# Nanobody recognition of the potassium uptake protein KtrA

The target was Ktr system potassium uptake protein A from Cyanobacteriota, a regulatory subunit of a potassium transporter. Its site spanned strand edges, loops and short stretches of helix, mixing charged and nonpolar side chains.

Target sequence: MESGLLAWPTVYSLGVLAVNLSSLSFFRNLRTSNRQFVVIGLGRFGRAVCITLHGLGYEVLAIDHDERRVTQVLTDRIAAHAIQLDSTQPSALREAGIFDFDTVIVAIGNYVEESVITTLNVKESGVPHVVAKASSEIHGKLLRRVGADHVVFPEHEMGCELARSLTRPGILDRFEIDPDNSIVEVVVPKAFDQKTIVDLDLRNRFGLTVLAVSQDAQREKFEINPSPVTRLKSGGVLVVIGSNKGIDRLPM

Starting nanobody: QVQLQESGGGLVQAGGSLRLSCAASGHSLIGLAIGWFRQAPGKEREFVGAIKWLFGTTSYADSVKDRFTISRDNAKNTVYLEMNNLKPEDTAVYYCAAGRGGRDDLSGPEDYYYWGQGTQVTVSS

Folding the sequences together gives this model.
Amino acid sequence: MESGLLAWPTVYSLGVLAVNLSSLSFFRNLRTSNRQFVVIGLGRFGRAVCITLHGLGYEVLAIDHDERRVTQVLTDRIAAHAIQLDSTQPSALREAGIFDFDTVIVAIGNYVEESVITTLNVKESGVPHVVAKASSEIHGKLLRRVGADHVVFPEHEMGCELARSLTRPGILDRFEIDPDNSIVEVVVPKAFDQKTIVDLDLRNRFGLTVLAVSQDAQREKFEINPSPVTRLKSGGVLVVIGSNKGIDRLPM
Amino acid sequence: QVQLQESGGGLVQAGGSLRLSCAASGHSLIGLAIGWFRQAPGKEREFVGAIKWLFGTTSYADSVKDRFTISRDNAKNTVYLEMNNLKPEDTAVYYCAAGRGGRDDLSGPEDYYYWGQGTQVTVSS
């Protein structure tokens, strides 16, 4: 059953795009010159990483011990190159030239032992940037101790974001500045309909500063730094900056 | 441990063509770039061009762009440098080298850690 008409007004869930500054610092240090990636583990997360990197024009080598997954990646054209090998064997990785890559993503989720051993093998061989998927907090601790440079928890992160989207449908996008402060794109609530920015007094009442307004439901045009007398329409879009506590007090 | 061997050098008339080969052996080249460098007498080693093994992406020095082409043969573990419209200033010993392929800038010789012995190319007037 498709429920596109029941979908969020002009809103697409972009929960995967929630960014915090500690993660951003790691990725900023990575990206200056790196054009080649290895993805080990071709489950759903690993395939999504491959598809996305390939679509962005990066060079990706896909790896799994399961020959069927390797064949499927090539058949579906998800990566240009894929190799079947057992990543828990350091000699297999070495002979395949995996240690010549700058960045390796260990996307093994269902087998904690395989994940940890693979991460150790890759990091001990001198690969400078190792990103690993963890399925639990304990798994993540193990990965960090064997040398993972960054650990991601995609199921947890997406589950949390989905719950936020379902309970605060008026928040369209969020960018964390620090643990306590964010920039958010929100739907103008009914309580703000036909009122001006100055009437709402968001700065004093919520501690929020309005950065932009769009009256267009499709969000094609924004008025940046809007006049205090700009009138808001319910269903329009506000971009505000301030504390998370202030954002959470908005009447949605 | 990758070993590289150049071949195909020789004497050629200006305006002519020559194809160099770089045969590689050892472990897989998949994460590497293979670069061509040249050194004329009394000059520093100069970048000519490179190919990334994984996707076959190439880059070239401005001085040889549109005259030189780099290609690879996966089955033979070999990289080729096709040199066309050769000029006397192309006279040099040509080296192939290998280093990590994930770099944006492939022109720095210090980033290559496997080197061949070189092959002489001489272009006469």

All structures and binding effects described here were predicted by computation, and none was measured. Residues are numbered sequentially along each chain, without an antibody numbering scheme. Each candidate was made from, and compared with, the parent sequence, meaning the best nanobody so far.

1. Leu54His/Arg100Gln altered two binding loops. In CDR2, Leu54 had packed against target Gln36, Glu59 and His81; in CDR3, Arg100 had formed a salt bridge with target Asp102. The pair was expected to hurt, and no reliable pose emerged. Lost nonpolar packing, lost charge or both may have been responsible.

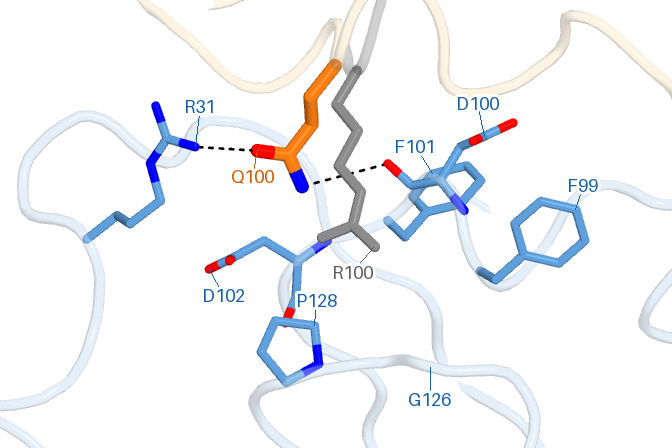
Arg100Gln near target Asp100 and Asp102, with the old side chain gray, the new one orange and target residues blue. Throughout, dashed lines are the polar contacts of just the one model drawn; the description keeps to bonds found in a majority of the models.

2. Gly101Pro replaced a CDR3 glycine that only grazed target Gln36. It was predicted to destabilize the complex severely, leaving the binding geometry uncertain. Proline restricts the backbone and lacks an amide hydrogen, which this loop may not have tolerated.

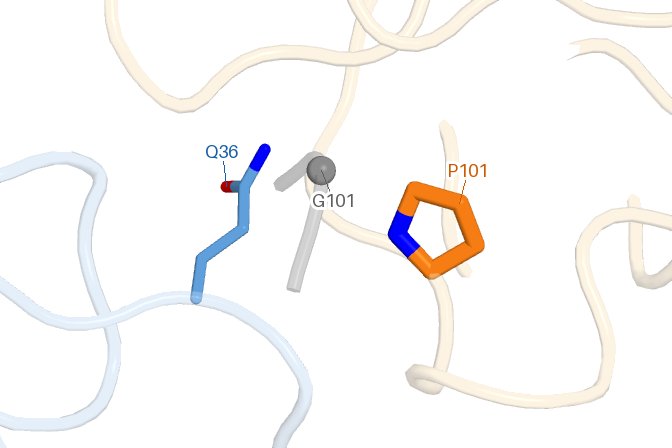
Gly101Pro beside target Gln36.

3. Gly101Ser/Gly102Lys extended to the neighboring glycine, whose backbone hydrogen-bonded to the backbone of target Arg35 and to target Gln36. The changes were expected to hurt badly. No dependable arrangement was found, perhaps because added side chains prevented the chains from approaching closely.

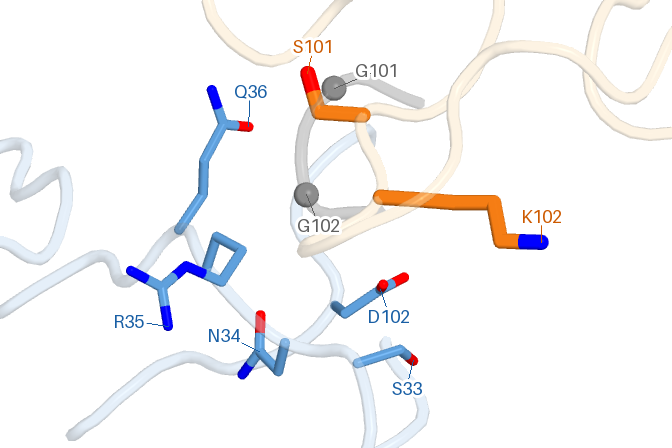
Gly101Ser/Gly102Lys near target Arg35, Gln36 and Asp102.

4. Tyr113Pro removed a CDR3 hydroxyl that hydrogen-bonded to target Asp100. This was predicted to stabilize the complex, and the candidate became the parent sequence. Pro113 made no lasting contact. Elsewhere, Ile30 shifted from target Leu61 to Ala96, Leu54 gained target Leu61, Phe55 gained target Gln36, and Ser28 lost its contacts with target Glu95 and Ala96. The benefit was probably indirect, through loop shape.

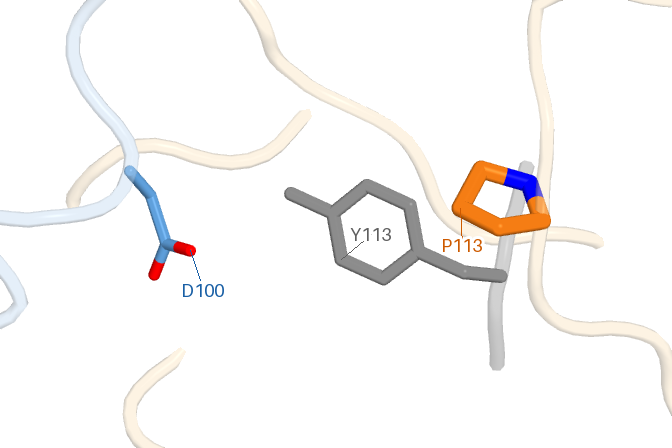
Tyr113Pro near target Asp100.

5. Leu32Ser/Gly101Tyr changed a CDR1 leucine resting against target Asp100 and a glycine whose backbone now hydrogen-bonded to target Gln36. Strong destabilization was predicted, with no credible pose. Either reduced packing or crowding by the aromatic ring could have contributed.

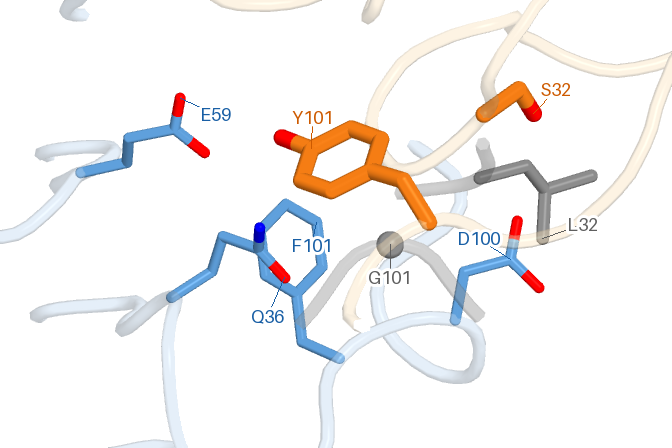
Leu32Ser/Gly101Tyr near target Gln36, Asp100 and Phe101.

6. Gly102Glu put an acidic side chain on the glycine that bonded to target Arg35 and Gln36. On its own, it was expected to hurt greatly. The nanobody found no settled position despite the target's positive arginine nearby, suggesting that room or glycine's backbone flexibility mattered more than charge pairing.

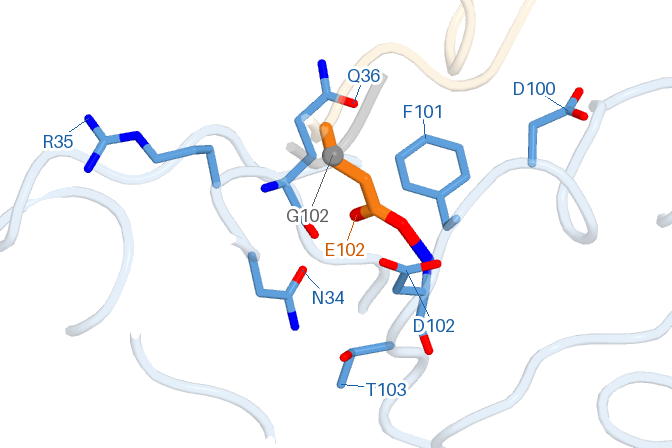
Gly102Glu near target Arg35, Gln36 and Asp102.

7. His27Thr/Thr57Asn replaced a CDR1 histidine that packed against and hydrogen-bonded to target Asp100, and a CDR2 threonine bonded to target Glu59. The candidate was predicted to destabilize the complex. Asn57 kept its hydrogen bond and Ser28 regained target Ala96, but Thr27 made no steady contact. Its shorter reach was a plausible cause, although it was not tested alone.

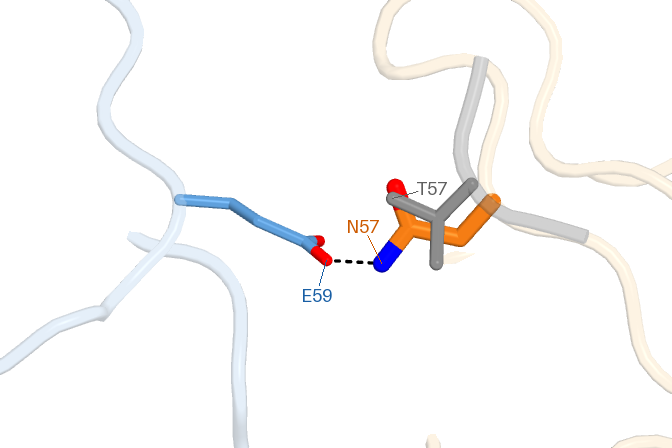
Thr57Asn beside target Glu59.

8. Leu32Phe/Gly102Lys enlarged both the leucine against target Asp100 and the glycine alongside target Arg35. These changes were expected to hurt considerably, and the pose was unresolved. Given the result with Gly102Glu, losing the glycine might have sufficed, so little could be learned about phenylalanine.

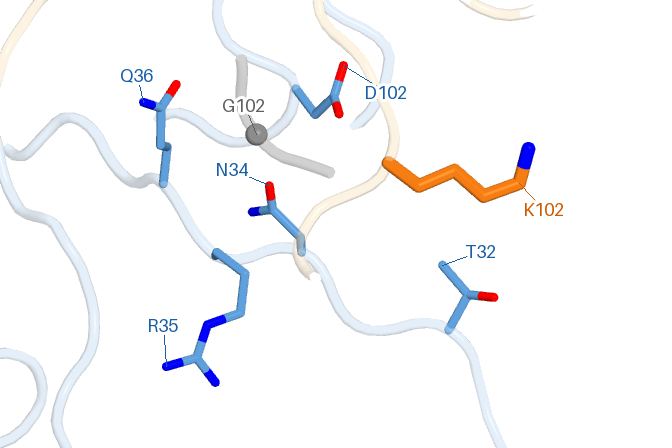
Gly102Lys near target Asn34, Arg35 and Gln36.

9. Lys52Gln neutralized the CDR2 residue that formed a salt bridge with target Glu59. The prediction was a less stable complex. Gln52 only brushed target Gln36 and Glu59, suggesting that a neutral amide could not substitute for lysine's charge and reach.

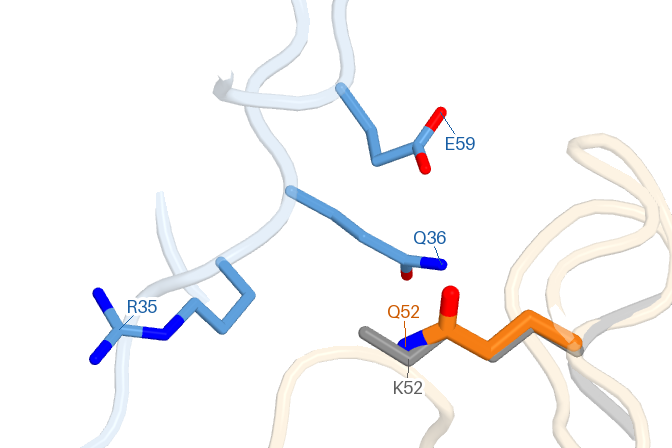
Lys52Gln near target Gln36 and Glu59.

10. Ile30Tyr/Leu32Tyr introduced two rings into CDR1, where Ile30 had packed against target Ala96 and Phe101, and Leu32 against target Asp100. Together they were predicted to destabilize the complex greatly. No trustworthy pose remained; one or both tyrosines were probably too bulky.

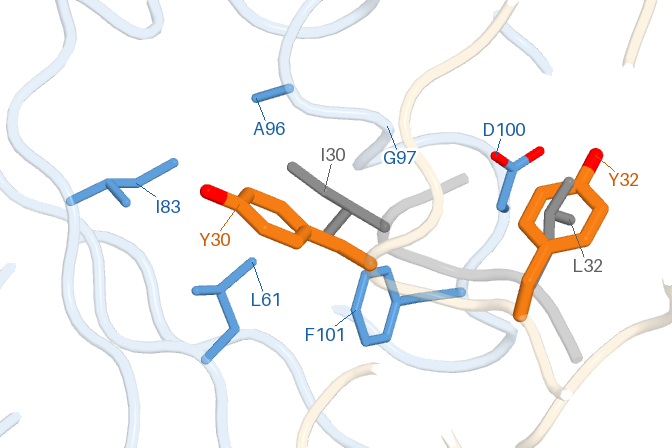
Ile30Tyr/Leu32Tyr near target Ala96, Asp100 and Phe101.

11. Ile30Thr/Asp104Pro changed the same isoleucine and a CDR3 aspartate that formed a salt bridge with target Arg35. The combination was expected to help and was carried forward. Thr30 still packed against target Phe101 and added a hydrogen bond to the backbone of target Ala96, while Pro104 rested on target Ser33. Gly31 gained a backbone hydrogen bond to target Gln36 as Gly101 and Gly102 lost theirs, and Arg100 bonded to the backbone of target Phe99. Threonine's hydroxyl or a stiffer CDR3 may have outweighed the lost salt bridge.

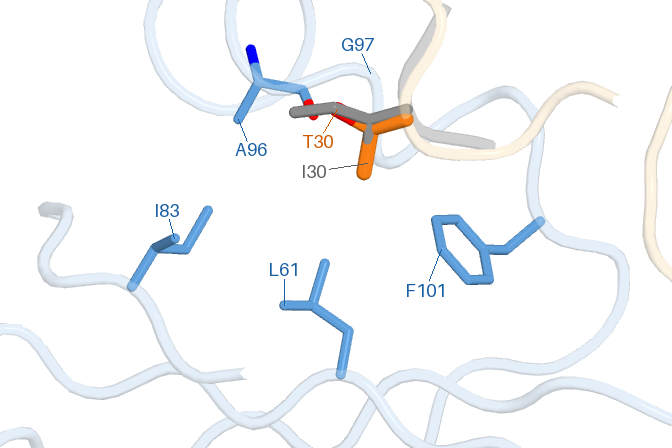
Ile30Thr near target Leu61, Ala96 and Phe101.

12. Gly31Val/Gly102Tyr replaced two glycines whose backbones bonded to target Gln36 and Arg35, respectively. A large loss of stability was predicted, and the nanobody could not be placed reliably. Added bulk at either position may have obstructed these close approaches.

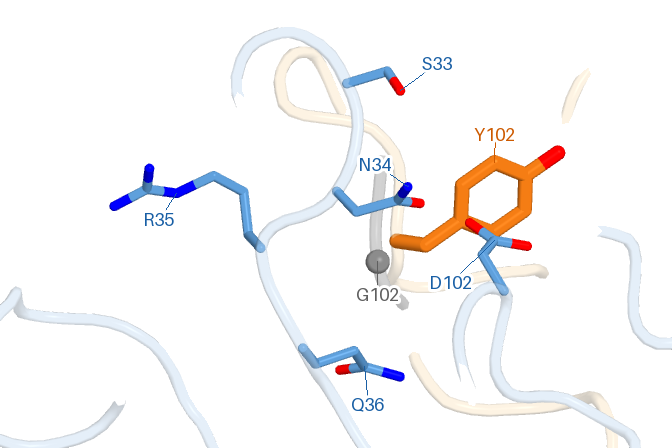
Gly102Tyr near target Arg35, Gln36 and Asp102.

13. Gly31Glu/Arg103Tyr changed the CDR1 glycine bonded to target Gln36 and a CDR3 arginine that lightly touched target Ser33, Arg35 and Asp102. The pair was expected to hurt severely and gave no clear pose. Both changes made the nanobody more negative near target aspartates, though crowding was also possible.

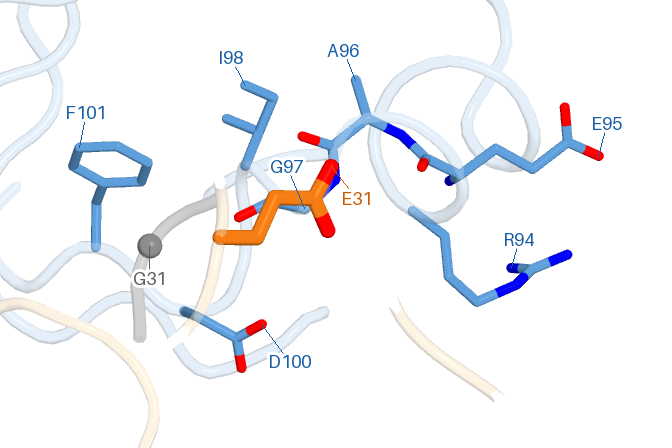
Gly31Glu near target Glu95, Gly97 and Asp100.

14. Leu54Lys placed a charge on the residue packed against target Leu61 and His81. This single change was predicted to be strongly destabilizing, with no convincing pose. Histidine here had also accompanied a predicted loss, consistent with a patch that preferred a nonpolar aliphatic side chain.

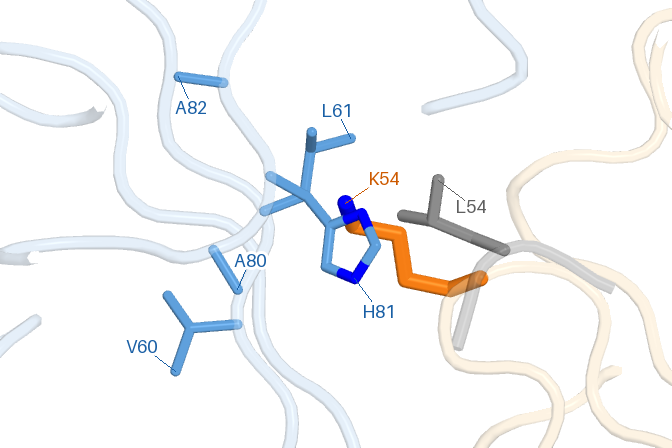
Leu54Lys near target Leu61, Ala80 and His81.

15. Phe55Val/Arg100Lys shrank a CDR2 residue touching target Gln36, Glu59, Val60, His81 and Phe101. It also replaced the arginine that bridged to target Asp102 and bonded to the backbone of target Phe99 and Phe101. The candidate was predicted to stabilize the complex and became the parent sequence. Lys100 retained the salt bridge and packing against target Asp100, but not the backbone bonds. Val55 touched only target Glu59, while Leu54 exchanged target His81 for Gln36, Glu59 and Ala80. Gly31 and Thr57 lost their hydrogen bonds. The smaller valine may have let Leu54 settle better, although neither change was isolated.

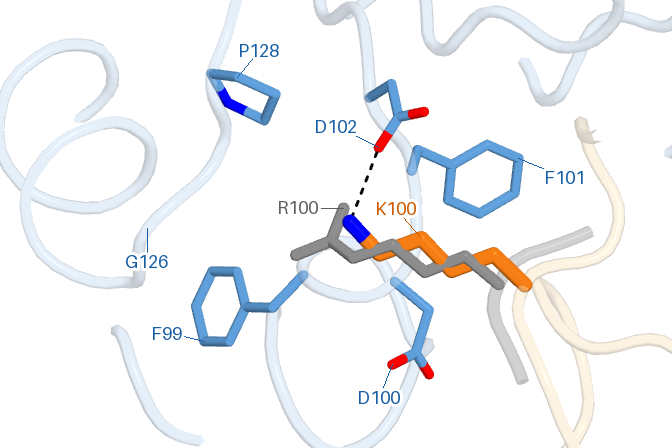
Arg100Lys near target Phe99, Asp100 and Asp102.

16. Gly31Glu was made alone, at a glycine now in slight contact with target Gln36, Gly97, Asp100 and Phe101. It was expected to hurt greatly, and no firm pose was obtained. The light contacts probably concealed a tight space, with repulsion from target Asp100 a possible added cost.

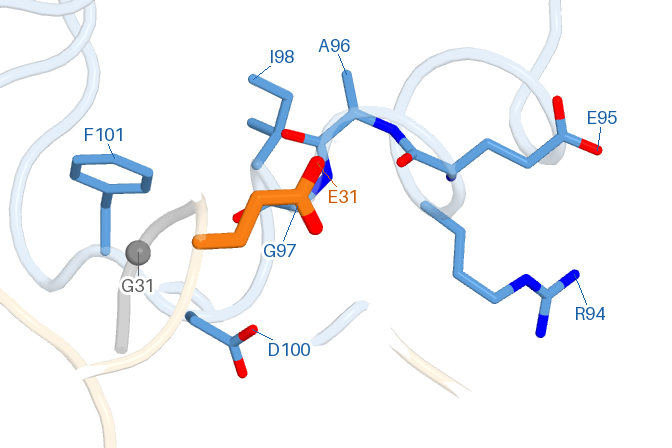
Gly31Glu near target Gly97, Asp100 and Phe101.

17. Val55Phe/Gly101Ser restored the ring where valine touched target Glu59 and changed a glycine whose backbone again bonded to target Gln36. The changes were predicted to destabilize the complex. Ser101 kept that bond and added another to the same residue. Phe55 and Thr57 recovered their former contacts, but Leu54 returned to target His81 and lost Gln36, Glu59 and Ala80. This again suggested competition between Phe55 and Leu54, although a cost from serine could not be excluded.

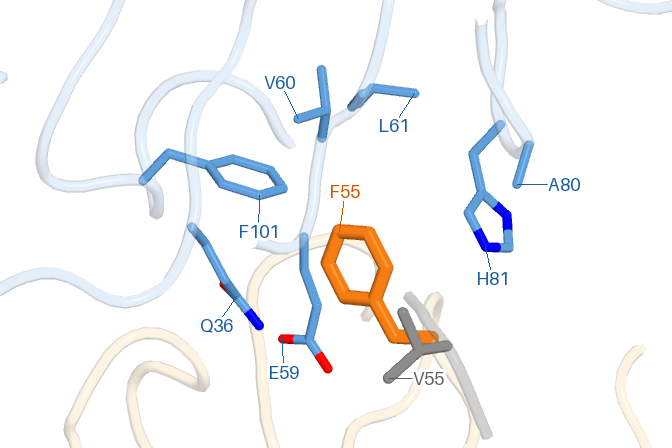
Val55Phe near target Glu59, Leu61, His81 and Phe101.

The best design was candidate 15, carrying Ile30Thr/Phe55Val/Arg100Lys/Asp104Pro/Tyr113Pro. It was predicted to form a far more stable complex than the starting nanobody, with a confidently modelled interface.

Final nanobody: QVQLQESGGGLVQAGGSLRLSCAASGHSLTGLAIGWFRQAPGKEREFVGAIKWLVGTTSYADSVKDRFTISRDNAKNTVYLEMNNLKPEDTAVYYCAAGKGGRPDLSGPEDYPYWGQGTQVTVSS

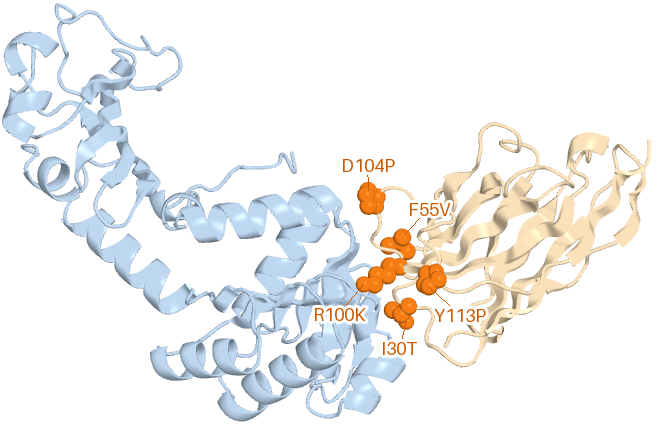
The final complex, with the target pale blue, the nanobody pale orange and side chains that differ from the start as orange spheres.

For this target, the predictions favored positive side chains at nanobody positions 52 and 100, facing target Glu59 and Asp102, and a nonpolar leucine at 54 against target Leu61, Ala80 and Phe101. In CDR1, His27 and Leu32 met target Asp100, while Ser28 and the compact Thr30 hydrogen-bonded to the backbone of target Glu95 and Ala96. Glycine was preferred at nanobody positions 31, 101 and 102, the last two presenting their backbones to the target's Arg35–Gln36 segment.

Proline at nanobody position 113 was favored, apparently indirectly, whereas Thr30, Val55, Lys100 and Pro104 were supported only in paired changes. The predictions argued against bulky or charged replacements for the three glycines, proline at 101, a charge at 54, neutralizing Lys52, and two aromatic rings at 30 and 32. Close fit appeared to matter more than additional contacts.